Scientist: A loop tyrosine stands out at this site on eukaryotic translation initiation factor 1, offering both a ring to pack against and a hydroxyl for hydrogen bonds. The binder is an antibody Fv.

The target sequence is: AGALANGAYPFADASKGDDLLPAGTEDYIHIRIQQRNGRKTLTTVQGIADDYDKKKLVKAFKKKFACNGTVIEHPEYGEVIQLQGDQRKNICQFLVEIGLAKDDQLKVHGF

The starting heavy chain (HC) and light chain (LC) are: VH: QVQLVQSGAEVKKPGSSVKVSCKASGGTFSDSSMHWVRQAPGQGLEWIGRILVAFGGANYNQKFKGRATITADKSTSTAYMELSSLRSEDTAVYYCARWDYYSETSAFYWGQGTLVTVSS VL: QIQLTQSPSSLSASVGDRVTITCSASSSVSRIYWYQQKPGKAPKAWIYYTSNLASGVPSRFSGSGSGTDYTLTISSLQPEDFATYYCQQADSILSTFGGGTKVEIK

Modelled complex:
Amino acid sequence: AGALANGAYPFADASKGDDLLPAGTEDYIHIRIQQRNGRKTLTTVQGIADDYDKKKLVKAFKKKFACNGTVIEHPEYGEVIQLQGDQRKNICQFLVEIGLAKDDQLKVHGF
Amino acid sequence: QVQLVQSGAEVKKPGSSVKVSCKASGGTFSDSSMHWVRQAPGQGLEWIGRILVAFGGANYNQKFKGRATITADKSTSTAYMELSSLRSEDTAVYYCARWDYYSETSAFYWGQGTLVTVSS
Amino acid sequence: QIQLTQSPSSLSASVGDRVTITCSASSSVSRIYWYQQKPGKAPKAWIYYTSNLASGVPSRFSGSGSGTDYTLTISSLQPEDFATYYCQQADSILSTFGGGTKVEIK
């Protein structure tokens, strides 16, 4: 399987609510890179709201970035998008371009 | 080029629902977001919400929470906005507006507007 | 949710005057859109990404600003510029509009 076991998720901001007034801290979309031994690099995307079709998003990512990808189920974070390679810039650009996220809603993490 | 044609004017009673349609032509409908904006008589523009046609995920102005539903039908290139539990203050012209992700010079393309009158 | 405050709410000016409309955001935004609306008509895109004129917009219009403060300027007002102008922010998932500025000639 392509699941990433090494948690390099330094911190995810808490979210307060579904359809209610937010408490003051907005949910973030976390974009992380992990590198296994050797040259394989993986990019994960955590925190895209559940009412988006993540399978269709992965399909669009794979086509536009010419990479492999899938949706994985993380025990703590739920559905997480995983892409092959370092796709951090490509993901941020695409999500902002289509209006799913704004620059200040994206937290990009590096190692 | 892109055109948006909305359904005709409607007269509704308080407590009922209205569903306004917006048929798009030109461009690639799946490469767009569809927005709904209303304007009460003598008032400014008020954003209701939007949907990403290809990916789903509607977002709403909190003011309309629980009353507005925005959908899109890719097979007919048509977006819909349904507003329930209508009140007299919902009397307005309702506009759809389309934003294409890949348009170089386009901001929004606007429909002609649909007058919805809520009166007893 | 980001609030936009337009100023003034209305103004009256003569042909040839320089007119400036402001749009202030309750928190920082990266860009603002402007729309022109004439009575009985749908809004038209006028300025996108703060300073770019939409197709067909006369060069007497300009937009500028950053952070919380943005402006639309008409360098030499013409009779066809009589309209209401709205600003819009699209930095957050939840877009908002300013209250509008009605420009009257004379």

How do they meet?

Colleague: Every structure here is a model, and each effect on binding comes from a calculation rather than a measurement. Numbering runs sequentially along each chain, not by an antibody scheme, and binder residues carry HC or LC.

That tyrosine, target Y52, hydrogen-bonds to HC R50 and HC N59 in CDR-H2. Nearby, HC L52 rests against target Y52, I98 and L100, HC F55 lies against helical residues, and HC G57 meets the target backbone. In CDR-H3, HC W99 touches target E97 and I98, and HC Y101 also reaches I98.

Scientist: Take HC Y101M, which replaces that ring on target I98. Is the mutant a stronger or weaker binder than the starting design?

Colleague: Weaker, by prediction, so the start remains the parent sequence. The mutant has no reliable modelled pose. Possibly a flexible methionine covers the isoleucine less well than a flat ring does.

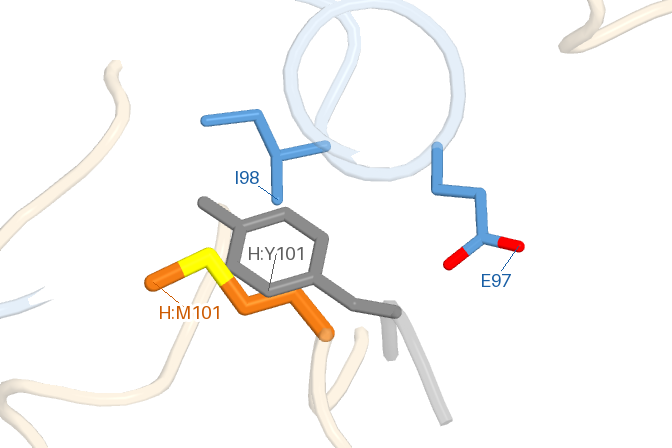
HC Y101M beside target E97 and I98, with the old side chain gray, the new one orange and target residues blue. Only one of the repeated predictions is pictured each time, with dashes for its possible hydrogen bonds; the text follows the consensus of the predictions, so the two can differ.

Scientist: In CDR-L3, LC I93 only grazes target L100, K102 and Q105. Would LC I93P hurt how the binder sticks?

Colleague: No, it is predicted to help a great deal, and this mutant becomes the parent sequence. Proline settles against target L100, A101 and Q105, although HC W99 loses its packing on target E97 and I98. Proline restricts the backbone, so it may hold the loop in a shape that fits this patch.

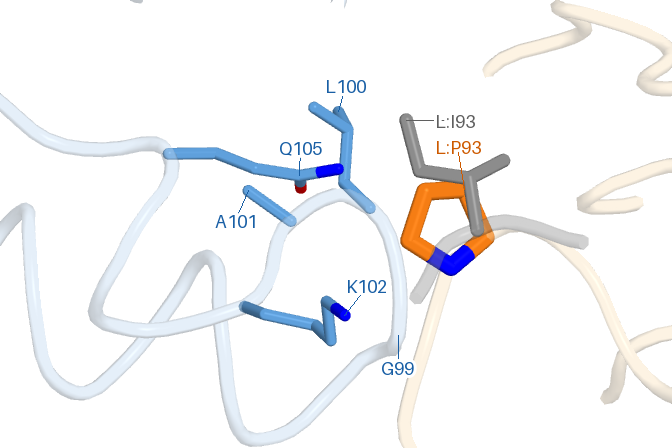
LC I93P with target L100, A101, K102 and Q105.

Scientist: HC G57 makes a backbone-to-backbone hydrogen bond with target D51. If HC G57E were made, would it lose grip?

Colleague: Yes, its computed grip loosens sharply, so glycine stays. No dependable pose emerges. A side chain may crowd the close approach of the backbones, and a negative charge beside target D51 could add repulsion.

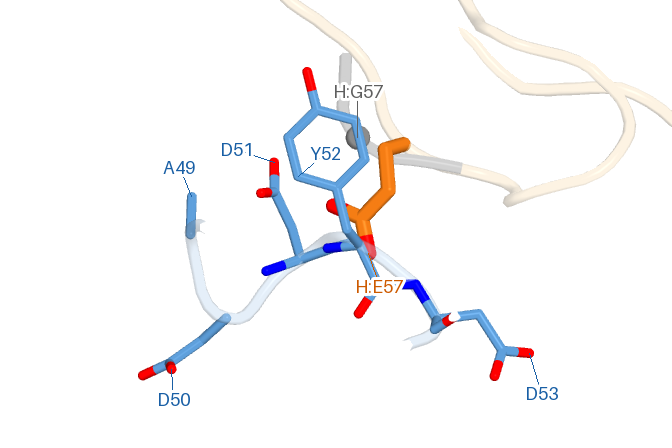
HC G57E laid onto the parent's pose, near target D50, D51, Y52 and D53.

Scientist: HC F55 packs against target K56, L57, A60, F94 and I98, while its backbone bonds to that of target D53. Is HC F55M tolerated without loss of affinity?

Colleague: No, much of the predicted affinity is lost, and the substitution is dropped. The mutant cannot be placed with confidence. Methionine is hydrophobic too, which suggests that this helical surface also needs the breadth and rigidity of the ring.

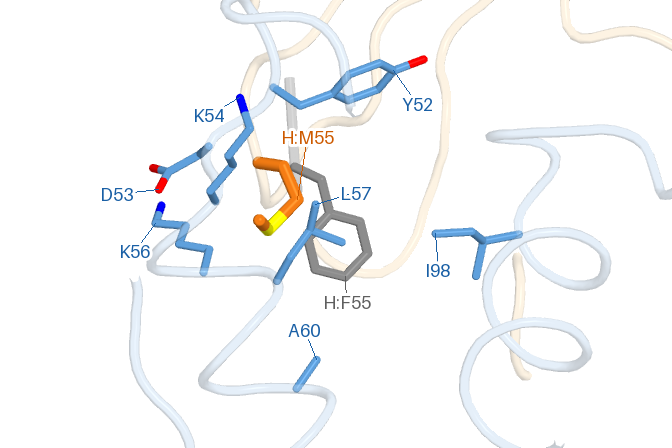
HC F55M overlaid on the parent's pose, with target D53, K56, L57, A60 and I98.

Scientist: HC Y101W puts a larger aromatic where tyrosine meets target I98. Is that affinity-enhancing, affinity-reducing or affinity-neutral?

Colleague: Strongly affinity-reducing in the calculation, so tyrosine is kept. There is no trustworthy structure to explain it, but the fused rings may be too bulky for the space. Being aromatic is apparently not enough.

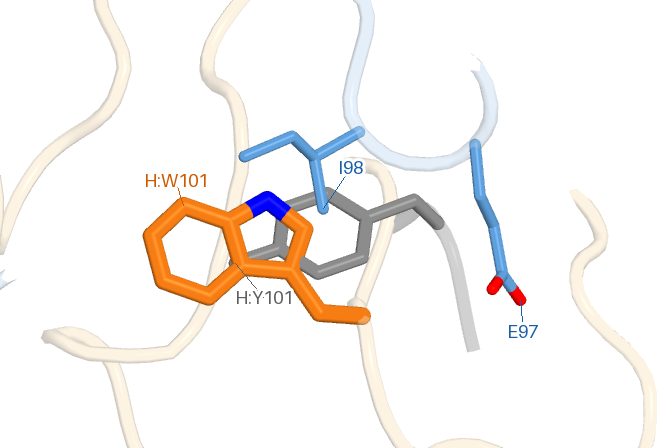
HC Y101W beside target E97 and I98.

Scientist: LC P93 lies against target L100, A101 and Q105. Could you check whether LC P93T gives the target a stronger partner than the parent sequence?

Colleague: It gives a weaker one, as modelled, and proline stays. Threonine still packs against target L100 and A101 but no longer against Q105. That loss, perhaps with a more flexible backbone, could account for the difference.

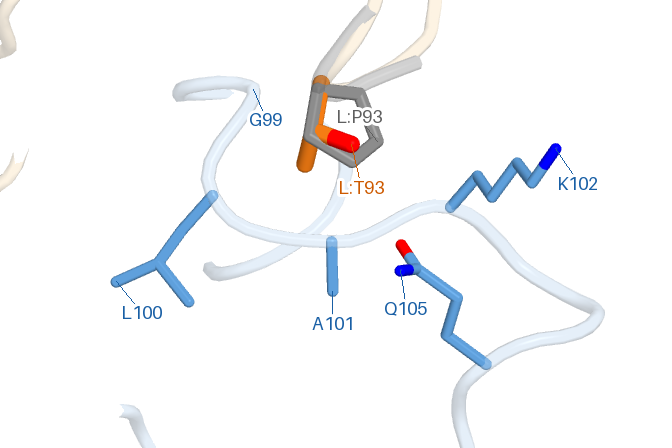
LC P93T with target L100, A101 and Q105, the parent laid onto the mutant's pose.

Scientist: HC G57H replaces the glycine that pairs with the backbone of target D51. Is this a stronger or weaker binder than the parent sequence?

Colleague: Far weaker in the prediction, and it is set aside. Its pose is uncertain. Since mostly neutral histidine fares as badly as glutamate, charge alone is an unlikely explanation. The position probably needs glycine's small size or its unusual backbone angles.

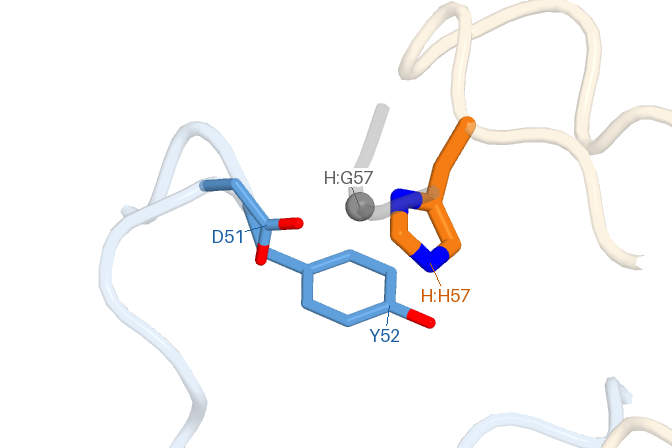
HC G57H near target D51 and Y52.

Scientist: Would HC F55L hurt binding? It removes the ring lying across target K56, L57, A60, F94 and I98.

Colleague: Yes, it is predicted to hurt badly, so the parent sequence is unchanged. No convincing bound arrangement appears. Leucine is shorter and branched, and plausibly cannot span the surface that phenylalanine covers.

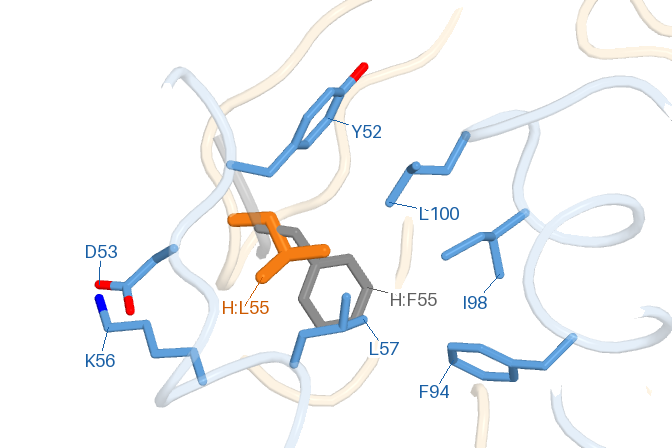
HC F55L among target K56, L57, F94 and I98.

Scientist: LC R31, in CDR-L1, makes only glancing contact with target V96. Would an LC R31L mutant lose grip?

Colleague: Yes, its grip is expected to loosen greatly, and arginine is retained. The mutant has no reliable pose, and so faint an original contact does not explain so large an effect. Longer-range attraction to nearby target E97 is one guess.

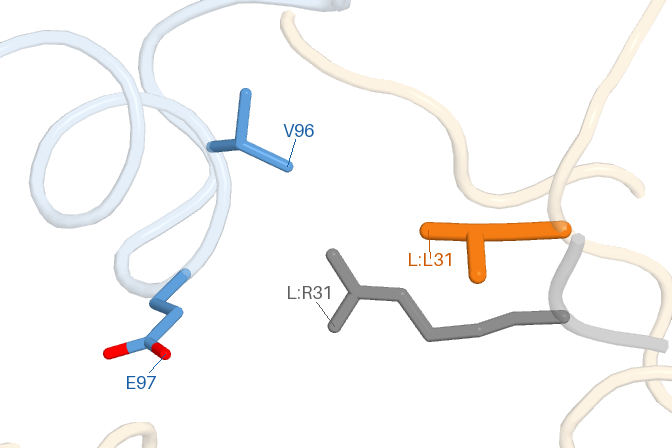
LC R31L near target V96 and E97.

Scientist: In the parent sequence, HC Y102 of CDR-H3 rests on target E97. Is HC Y102F tolerated without loss of affinity?

Colleague: No, computed affinity falls, so tyrosine stays. The new ring packs against target K63 and K64 instead. HC W99 regains target E97 and I98, but HC F55 loses target F94. The hydroxyl may help keep the ring by E97, with its removal shifting the neighboring packing.

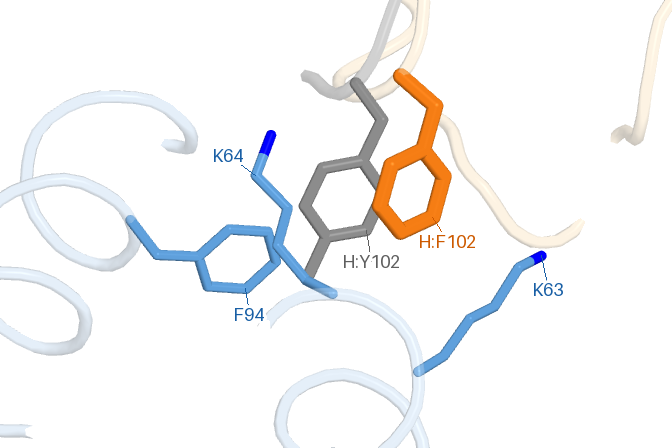
HC Y102F with target K63, K64 and F94, the parent laid onto the mutant's pose.

Scientist: LC S92 in CDR-L3 sits against target K102. How would you categorise LC S92G: enhancing, reducing or neutral?

Colleague: Affinity-enhancing, by prediction, and it joins LC I93P in the parent sequence. Glycine only brushes target G99, A101 and K102, so direct contacts do not explain the gain. Its backbone freedom may let the loop sit more comfortably next to the proline.

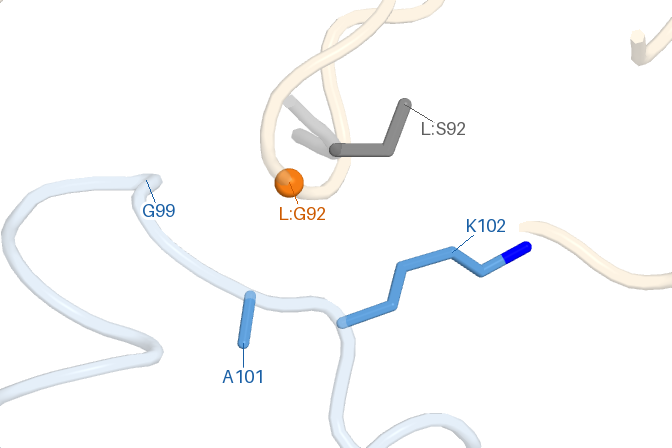
LC S92G with target G99, A101 and K102.

Scientist: HC A54 in CDR-H2 scarcely reaches target K56. Does HC A54E give the target a stronger partner than the parent sequence?

Colleague: Yes, a stronger one in the model, and the substitution is carried forward. The longer glutamate packs against target K56. Opposite charges probably help, especially as framework residue HC K74 puts a positive charge near that same lysine, though this model shows no salt bridge.

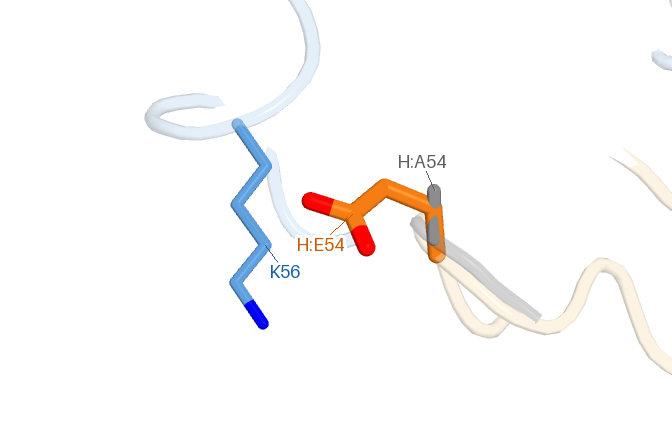
HC A54E beside target K56.

Scientist: HC R50 hydrogen-bonds to target Y52 and to the backbone of target G99. Is HC R50L a stronger or weaker binder?

Colleague: It is predicted to be weaker, so arginine remains. Leucine makes just a slight contact with target G99. Its side chain cannot donate hydrogen bonds, and losing those links to the target's loops is the likely cost.

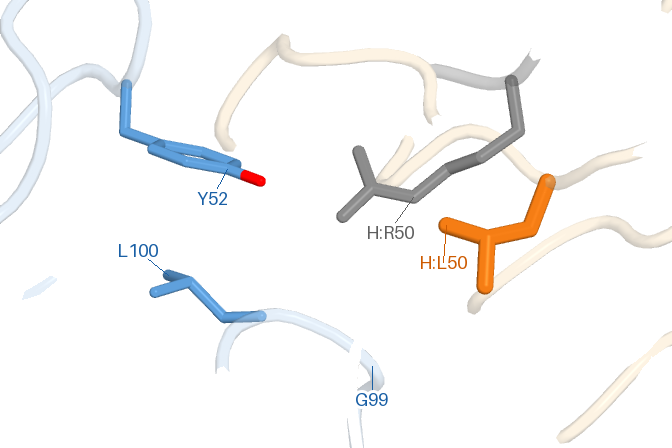
HC R50L with target Y52, G99 and L100.

Scientist: LC S28 in CDR-L1 skims target K102. Would LC S28A hurt how the binder sticks?

Colleague: No, the prediction shows no real effect, and the parent sequence stays as it is. Alanine makes no consistent contact with the target. The serine probably contributes little at this edge of the interface.

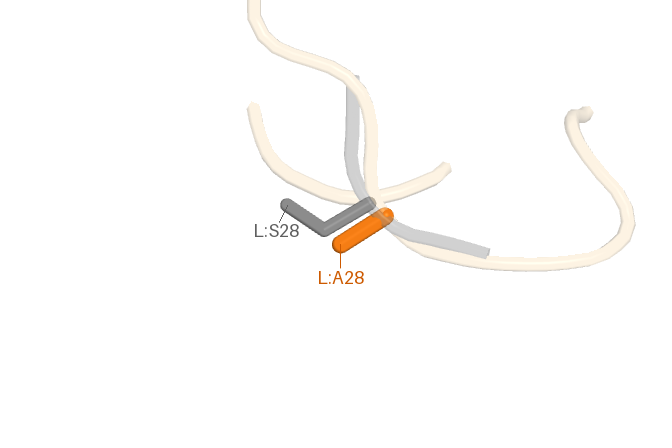
LC S28A, with no target residue close enough to be drawn.

Scientist: HC F55 still bonds to the backbone of target D53 and covers K56, L57, A60, F94 and I98. With LC S92G and HC A54E now present, would HC F55L lose grip?

Colleague: Yes, its modelled grip again loosens greatly, and phenylalanine is kept. This time there is a pose to read. Leucine retains the backbone bond and packing with target K56 and L57, but gives up A60, F94 and I98.

Elsewhere, HC L52 loses target L100, HC G57 loses its bond to target D51, and HC Y102 leaves target E97. HC W99 picks up E97, and salt bridges form from HC D31 to target K63 and from HC E54 to target K56. These gains apparently cannot make up for a ring that seats the whole loop.

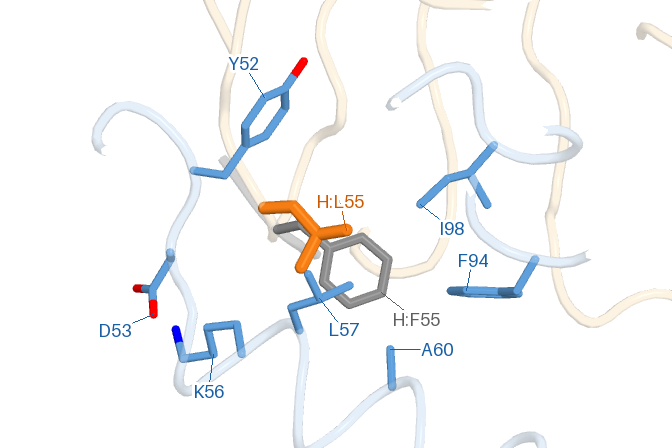
HC F55L with target D53, K56, L57, A60, F94 and I98.

Scientist: HC Y101F removes the hydroxyl from the ring on target I98. Is it tolerated without loss of affinity?

Colleague: Yes, with predicted affinity about unchanged, so the parent sequence keeps tyrosine. Phenylalanine packs against target I98 as well. Taken with methionine and tryptophan, this suggests that a six-membered ring matters here and the hydroxyl is dispensable.

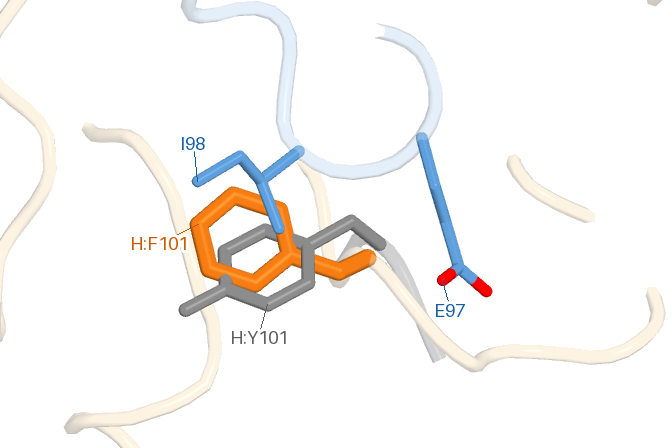
HC Y101F beside target E97 and I98.

Scientist: HC F55K puts a charge where the ring meets target K56, L57, A60, F94 and I98. Is it affinity-enhancing, affinity-reducing or affinity-neutral?

Colleague: Severely affinity-reducing, as computed, and it is not kept. The model settles on no credible pose. Lysine would presumably bury a charge among nonpolar residues, close to positive target K56, while also giving up the ring.

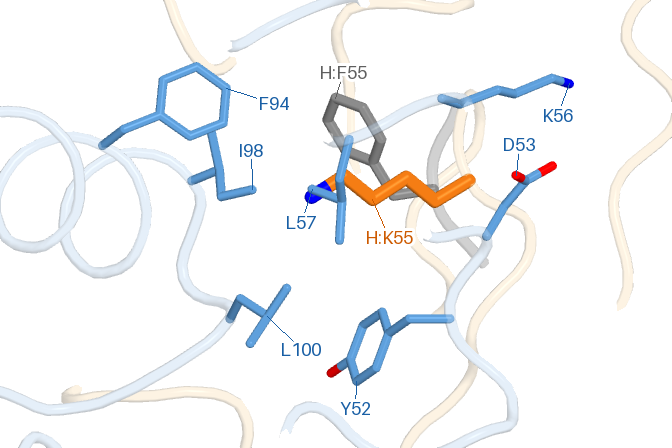
HC F55K laid onto the parent's pose, with target K56, L57, F94 and I98.

Scientist: Which design ranks highest overall?

Colleague: The one combining LC I93P, LC S92G and HC A54E. It is predicted to bind far better than the start, and its interface is modelled with confidence.

Its sequence is: VH: QVQLVQSGAEVKKPGSSVKVSCKASGGTFSDSSMHWVRQAPGQGLEWIGRILVEFGGANYNQKFKGRATITADKSTSTAYMELSSLRSEDTAVYYCARWDYYSETSAFYWGQGTLVTVSS VL: QIQLTQSPSSLSASVGDRVTITCSASSSVSRIYWYQQKPGKAPKAWIYYTSNLASGVPSRFSGSGSGTDYTLTISSLQPEDFATYYCQQADGPLSTFGGGTKVEIK

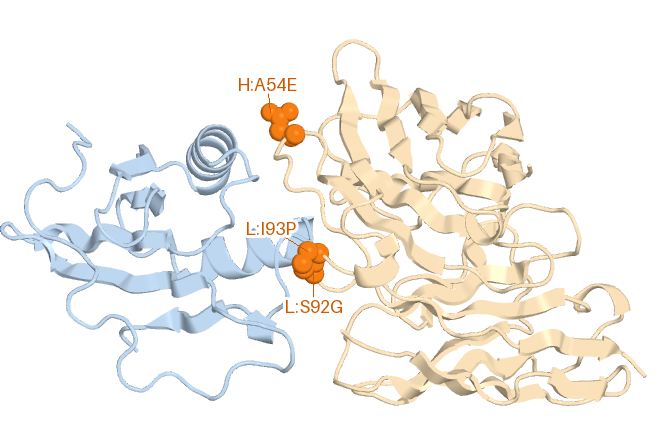
The whole final complex, with the target pale blue, the binder pale orange and the side chains that differ from the start as orange spheres.

Scientist: What does this target want from a binder?

Colleague: The predictions favor an interface built around CDR-H2. HC F55 spreads a phenyl ring across target L57, A60, F94 and I98, and HC G57 allows backbone pairing with target D51. HC R50 supplies hydrogen bonds to target Y52 and G99. HC L52 and HC N59 also engage that tyrosine, though no mutant tests them. In CDR-H3, the preference is tyrosine or phenylalanine at HC 101 against target I98, and tyrosine at HC 102 against target E97.

Around that core, the predictions favor glutamate at HC 54 facing target K56, and glycine then proline at LC 92 and 93. In the final model, that proline rests on target A101 while LC D91 meets target K102. They disfavor adding a side chain at HC 57, replacing the ring at HC 55, putting methionine or tryptophan at HC 101, and removing the hydroxyl at HC 102. They also disfavor trading arginine for leucine at HC 50 or LC 31, even though the latter hardly contacts the target.